# Tuning a minibinder against a protein from bacterial pilus gene clusters

A tyrosine sits on a strand of the target, offering its ring in a site rich in acidic side chains. The target is a bacterial protein encoded in hypervariable junctions of pilus gene clusters, and the design is a 69-residue minibinder.

Target sequence: MKDVMIYKEYIGSVHYNTEDEIFYGKIEGINDSISYEGSSVSELKSAFEEAVEDYLELCNLNGKEPEKMYKGSFNVRITPELHKQAAQRALIAGKSLNQYVEEAIEKYSAKEQK

Starting binder: QDDEDFAVWEASRRIRRFLRRRGVPPSLLIRYNPEDDTFYIYDTRNGVLIFRFRAEDVDEDLRLFRVLR

Predicted complex (target, then binder):
Amino acid sequence: MKDVMIYKEYIGSVHYNTEDEIFYGKIEGINDSISYEGSSVSELKSAFEEAVEDYLELCNLNGKEPEKMYKGSFNVRITPELHKQAAQRALIAGKSLNQYVEEAIEKYSAKEQK
Amino acid sequence: QDDEDFAVWEASRRIRRFLRRRGVPPSLLIRYNPEDDTFYIYDTRNGVLIFRFRAEDVDEDLRLFRVLR
């Protein structure tokens, strides 16, 4: 599990470089990579939040809609056997494959919570 | 994935160091676009693209970089 920061629904990664004694990361979940750094936890958090604000303002100034990664649609690649099992179990349960997968993700995610 | 984060961060630091030595203002946003393997540098005060650097041209001596915009 990796530590992350969250600001305005953007996720930022956290890493530490021992040679330069600096924390760094990037905004996750967008197509582009936007990195940030800080020499303390407080500075890193501020840098992440500023990077998000700068990204949002850049989009606004250029008339572009900020990327939202979590639109509820994504592509996965799974084994043919799992695909068959999911499709068959969804049918038996009277659910679409999408509904079945959504419930499976929800249940798995609940198991990861303490 | 962690290797990608490090590579992009390290390249971005090289770009920032290069630009700082040339007196470029500190209010910059650096975006790396993996589809064209290019770093785009914007002035955050006005949103204007001021530099582009291809990743293959990023090194400690940026004298070889083409500055397009």
């Amino acid at each position: 599990m990796k530590d992350v920061m969250i600001y305005k629904e953007y996720i930022g990664s956290v890493h530490y470089n021992t040679e330069d004694e600096i924390f760094y990361g990037k905004i996750e979940g967008i197509n582009d990579s936007i990195s940030y750094e800080g020499s303390s936890v407080s500075e890193l958090k501020s840098a992440f939040e500023e990077a998000v604000e700068d990204y949002l303002e850049l989009c606004n100034l250029n008339g572009k809609e900020p990327e939202k990664m979590y639109k509820g649609s994504f592509n996965v690649r799974i084994t043919p056997e799992l695909h068959k099992q999911a499709a068959q179990r969804a049918l038996i349960a009277g659910k679409s494959l999408n509904q079945y997968v959504e419930e499976a993700i929800e249940k798995y995610s609940a198991k990861e919570q303490k | 994935q962690d290797d990608e984060d490090f590579a992009v961060w390290e390249a971005s630091r090289r770009i920032r160091r290069f630009l700082r030595r040339r007196g470029v203002p500190p209010s910059l946003l650096i975006r790396y676009n993996p589809e064209d393997d290019t770093f785009y540098i914007y002035d955050t005060r006005n949103g204007v693209l001021i530099f582009r650097f291809r990743a293959e041209d990023v090194d400690e001596d940026l004298r070889l970089f083409r500055v397009l915009r």

All structures and outcomes here are computed predictions, with no experiment behind them.

At the start, the binder's first helix lies across the target's strands, with binder F6 and W9 against that tyrosine, Y24. The binder's first strand pairs with target S33, while binder L29, Y42 and T44 meet a target helix around D54 and L58. Each trial makes substitutions in the best design so far and is compared with it.

## Trial 1: R31H

R31, on the binder's first strand, rests against target D32 and forms a salt bridge with it. Can histidine take its place?

Result: The variant comes out behind in the prediction, and R31 stays. No reliable pose emerges. Histidine, shorter and mostly neutral, may give up the salt bridge without offering anything in return.

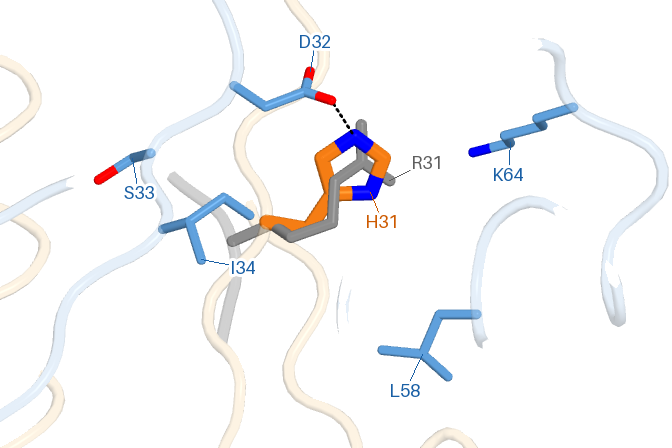
R31H near target D32, S33 and I34, with the old side chain gray, the new one orange and target residues blue. Each close-up shows one of several predicted models, with close polar atoms joined by dashes; the description keeps to bonds found in a majority of the models.

## Trial 2: D5Q/Y32F

D5, on the binder's first helix, forms a salt bridge with target K26 but lies near the like charge of target E28. Binder Y32 touches target S33 and shares a backbone hydrogen bond with it. What do glutamine and phenylalanine bring?

Result: The pair comes out ahead in the prediction and is carried forward. Q5 still touches target K26 and hydrogen-bonds to target S13 and H15, while F32 keeps the tyrosine's contacts. Relief from repulsion may help, but neither substitution is tested alone.

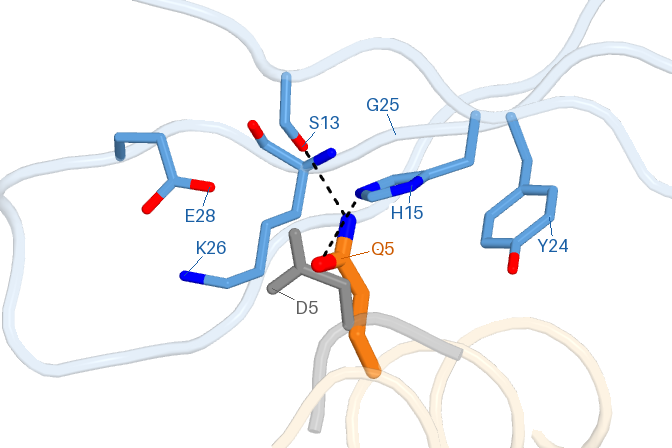
D5Q among target S13, H15, K26 and E28.

## Trial 3: F32L

Binder F32 lies against target S33 where the two backbones pair. Will leucine, hydrophobic but without a ring, serve here?

Result: Leucine falls behind in the prediction, so F32 remains. The binder cannot be placed with confidence. Perhaps a broad ring supports the strand pairing better than a branched side chain.

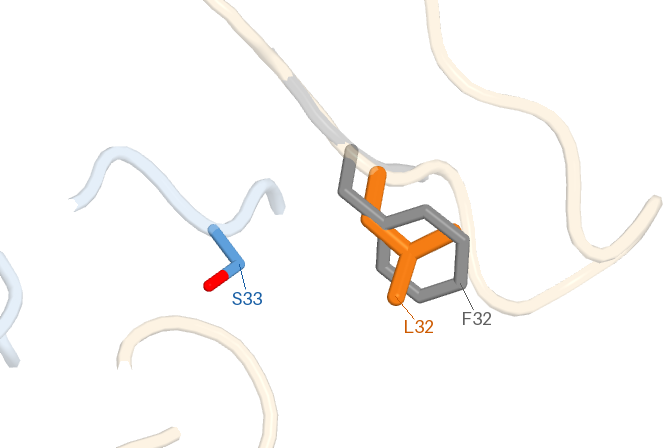
F32L beside target S33, with the variant laid onto the earlier design's pose.

## Trial 4: F32H/R45K

Binder F32 contacts target S33, and R45, in a binder loop, only grazes target L61. What happens with a polar ring and a different positive side chain?

Result: The prediction puts this pair behind, and it is dropped. The binder adopts a different pose, in which H32 has no lasting target contact and K45 makes a backbone hydrogen bond to target D54. This fits a preference for a larger, less polar ring, though R45K may contribute.

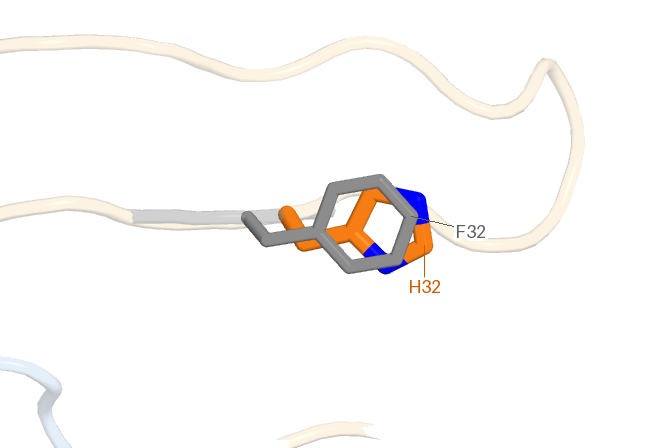
F32H, with the old binder laid onto the new pose.

## Trial 5: N33L/Y42E

N33, on the binder's first strand, brushes target D32, while Y42, on its second, leans on target L58. How do leucine and glutamate fare?

Result: They come out far behind in the prediction and are discarded. There is no dependable pose to inspect. Putting a charge against the target's nonpolar L58 is a plausible cost, but its effect cannot be separated from that of N33L.

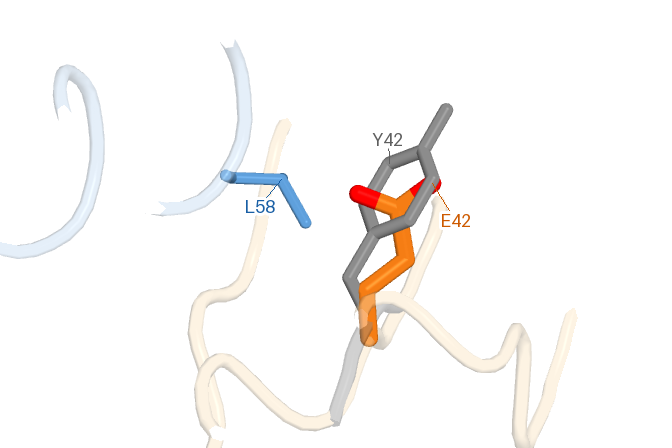
Y42E next to target L58.

## Trial 6: F6M/R13H

On the binder's first helix, F6 touches target Y24, and R13 forms salt bridges with target D20 and E37. Can methionine and histidine fill these roles?

Result: This variant lands far behind in the prediction, with its pose uncertain, and is not kept. Histidine probably lacks the reach and charge to span those acids, although the loss of the F6 ring may also matter.

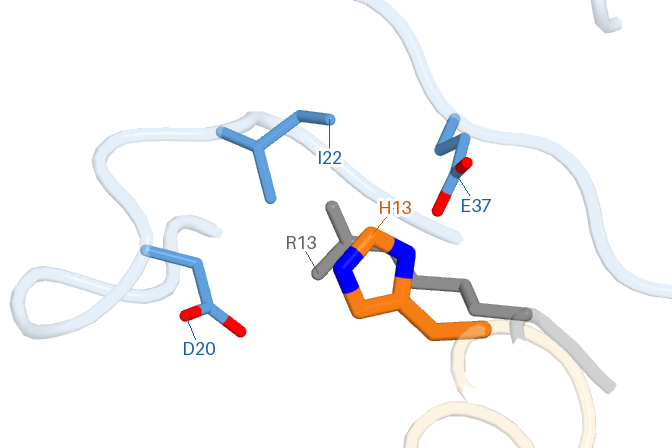
R13H with target D20, I22 and E37.

## Trial 7: Q5D/R31I

Binder Q5 touches target K26 and hydrogen-bonds to target S13 and H15. Binder R31 now lies against target I34 as well as its salt-bridge partner, target D32. What follows from restoring aspartate and introducing isoleucine?

Result: The pair comes out far ahead in the prediction and becomes the best design so far. I31 nestles against target D32 and I34 without a salt bridge. D5 keeps contact with target K26, loses the hydrogen bonds and again sits near target E28. Isoleucine suits both a strand and a nonpolar neighbor, a likely explanation that this paired change cannot confirm.

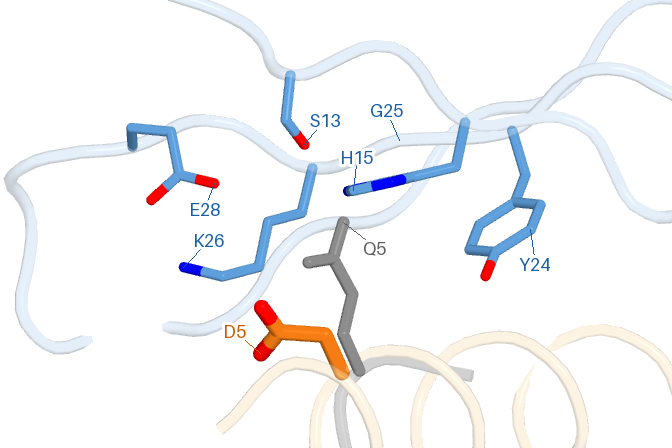
Q5D among target S13, H15, K26 and E28.

## Trial 8: E10K

E10, on the binder's first helix, makes no persistent contact with the target. Does reversing its charge matter?

Result: Lysine comes out ahead in the prediction and is carried forward. K10 forms a salt bridge with target D20, suggesting that this acidic patch welcomes another positive charge alongside binder R13.

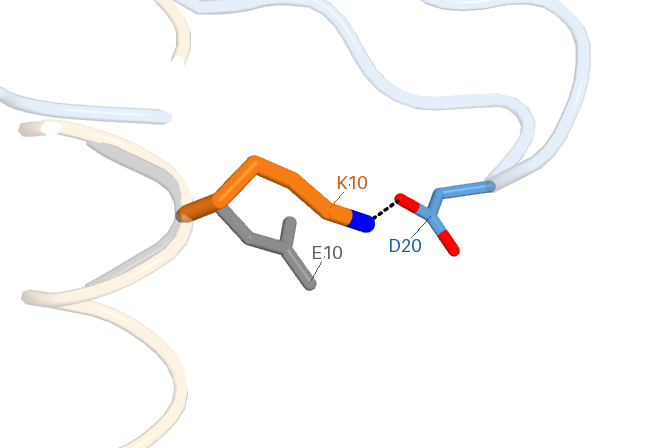
E10K beside target D20.

## Trial 9: Y42V

Binder Y42 rests on L58 in the target's helix. Is a compact valine enough?

Result: Valine comes out behind in the prediction, so Y42 stays. V42 still touches target L58, but binder L29 loses its contact with that leucine, and binder G47 loses its backbone hydrogen bond to target N62. The tyrosine's bulk may hold this region in position.

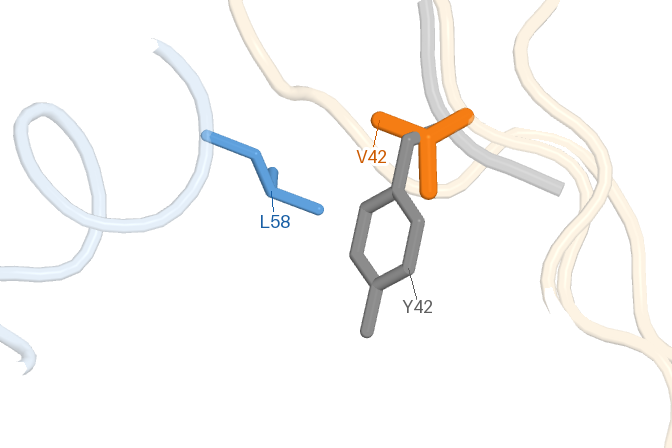
Y42V next to target L58.

## Trial 10: A55Q

A55 sits in a binder loop with no regular target partner. What does a longer, polar side chain do there?

Result: The two designs are about level in the prediction, and A55 is retained. Q55 finds no stable contact either, which probably explains the tie.

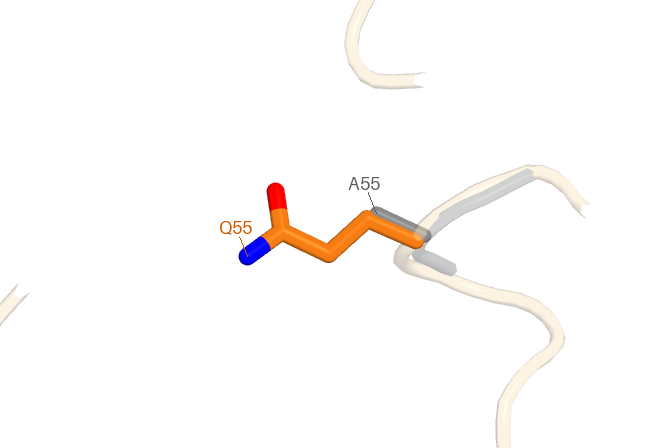
A close-up of binder A55Q.

## Trial 11: F6E/S27R

Binder F6 meets target Y24, while S27, in a binder loop, has no sustained target contact. What if both become charged?

Result: The prediction is about unchanged, and the pair is not adopted. E6 still touches target Y24 and adds a hydrogen bond to target N17, while R27 stays unengaged. Binder K10 shifts its salt bridge from target D20 to E19, so the exchanges may balance.

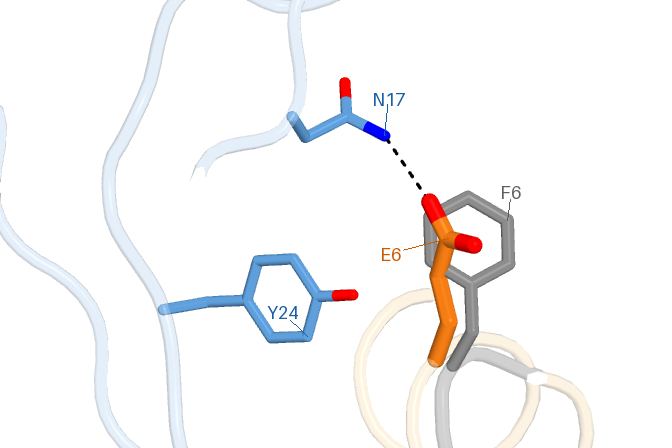
F6E with target N17 and Y24.

## Trial 12: W9S

From the binder's first helix, W9 spreads over target N17, I22, Y24 and S35 and hydrogen-bonds to target E37. How does serine compare?

Result: Serine comes out behind in the prediction, and W9 stays. S9 reaches only target Y24, and a new contact between binder F6 and target D20 apparently cannot replace the tryptophan's broad coverage.

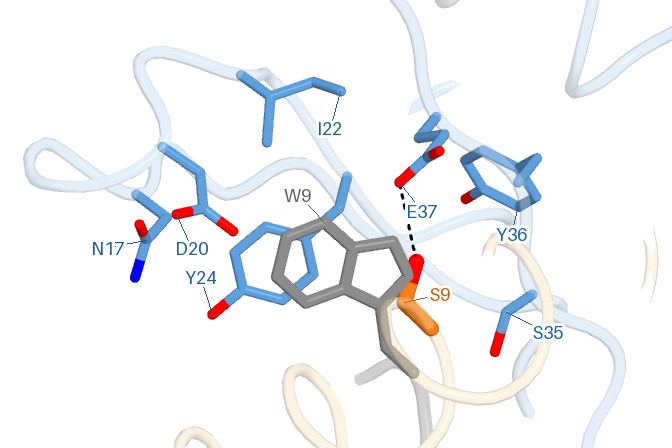
W9S among target N17, I22, Y24, S35 and E37.

## Trial 13: F6E

The best design so far still has F6 against target Y24. What does glutamate do on its own?

Result: It finishes about even in the prediction, leaving F6 in place. E6 touches target Y24 and hydrogen-bonds to target N17, but binder K10 loses its salt bridge with target D20. The gain and loss may cancel.

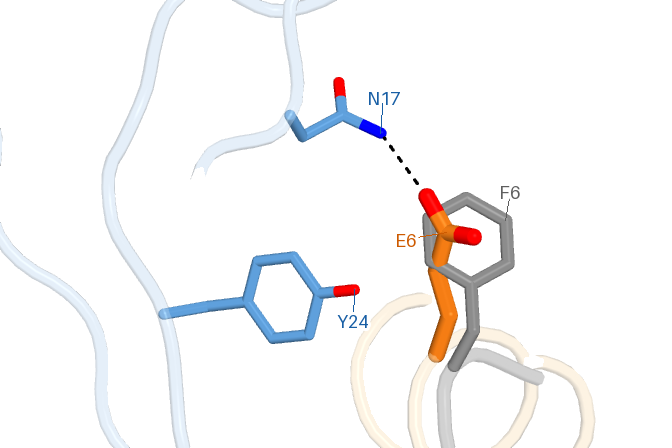
F6E beside target N17 and Y24.

## Trial 14: I30Y/N33H

On the binder's first strand, I30 skims target S33 and I34, and N33 just reaches target D32. What comes of putting rings at both positions?

Result: The variant comes out behind in the prediction and is set aside. Y30 and H33 make the same faint contacts as before, so the contacts do not explain the decline.

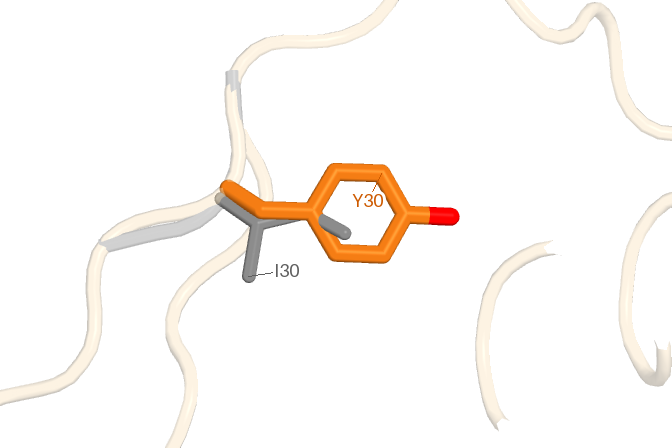
A close-up of binder I30Y.

## Trial 15: T44V/N46T

In a binder loop, T44 sits against target D54 and N46 lightly touches target L61. Do valine and threonine make a difference?

Result: The prediction calls it roughly a draw, and neither is kept. V44 and T46 preserve those contacts. Valine resembles threonine in shape, so the hydroxyl of T44 seems dispensable.

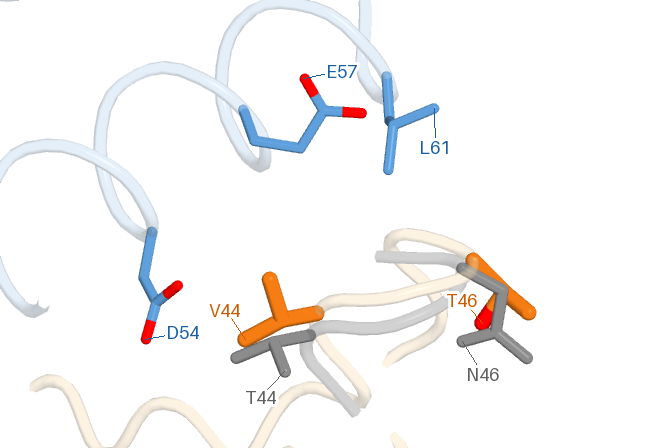
T44V/N46T near target D54, E57 and L61.

## Trial 16: F6E/V67H

Binder F6 lies on target Y24, whereas V67, in the binder's second helix, has no consistent target contact. How does glutamate combine with histidine?

Result: The pair comes out about level in the prediction and is not carried forward. E6 again touches target Y24 and hydrogen-bonds to target N17, and H67 gains no partner. Binder position 6 appears to manage without a ring.

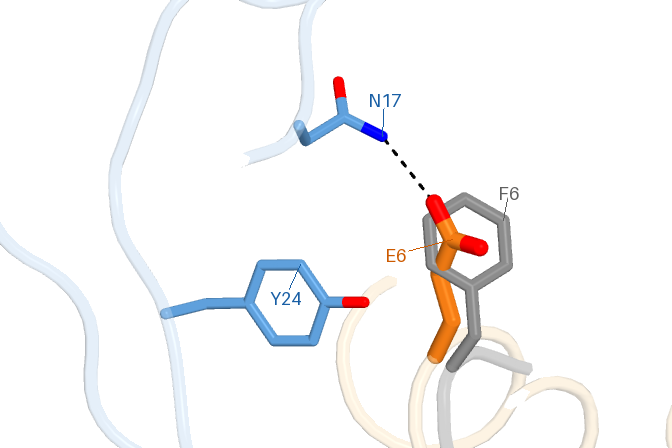
F6E near target N17 and Y24.

## Trial 17: P34R/T44D

Both positions are in binder loops: P34 grazes target N31, and T44 contacts target D54. What do arginine and aspartate change?

Result: This pair comes out behind in the prediction and is dropped. R34 lies near the positive target K26, and D44 presses against the negative target D54. Either repulsion could be responsible, as could the loss of proline's rigidity.

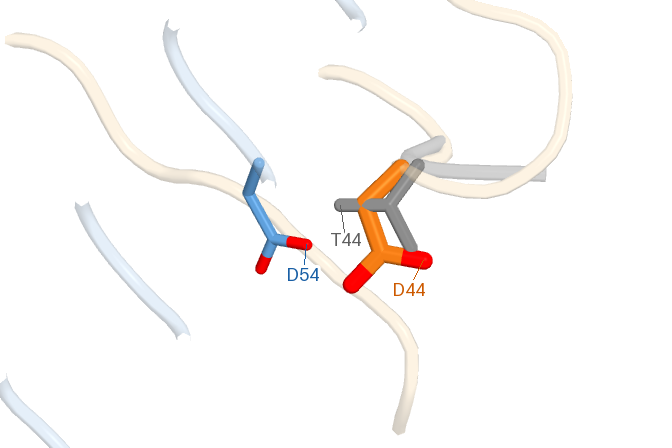
T44D beside target D54.

## The final design: E10K/R31I/Y32F

The overall best is the design from trial 8, with position 5 back at its original aspartate. It comes out far ahead of the start in the prediction, and its interface is modelled with confidence.

Final binder: QDDEDFAVWKASRRIRRFLRRRGVPPSLLIIFNPEDDTFYIYDTRNGVLIFRFRAEDVDEDLRLFRVLR

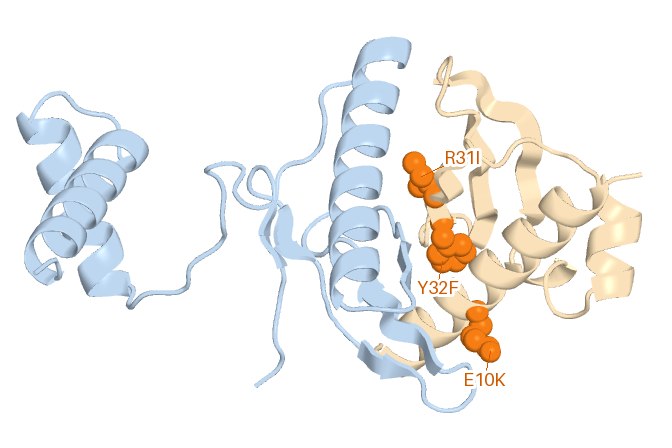
The final complex, with the target pale blue, the binder pale orange and the side chains that differ from the start as orange spheres.

## What this target wants

On the binder's first helix, the predictions favor a broad tryptophan at position 9, covering target I22 and Y24, and long positive side chains at 10 and 13, facing the acidic patch of target D20 and E37. Position 6 accepts phenylalanine or glutamate.

On the binder's strands, they favor isoleucine at 31 beside target I34, although that evidence comes from a paired change. They also favor phenylalanine over leucine at 32, where the backbone pairs with target S33, and a bulky tyrosine at 42, which joins binder L29 against target L58.

The predictions argue against shrinking binder W9 or Y42 and against histidine at 31. Paired substitutions suggest further things to avoid: histidine at binder 13 or 32, a negative charge against target L58, and like charges beside target K26 or D54.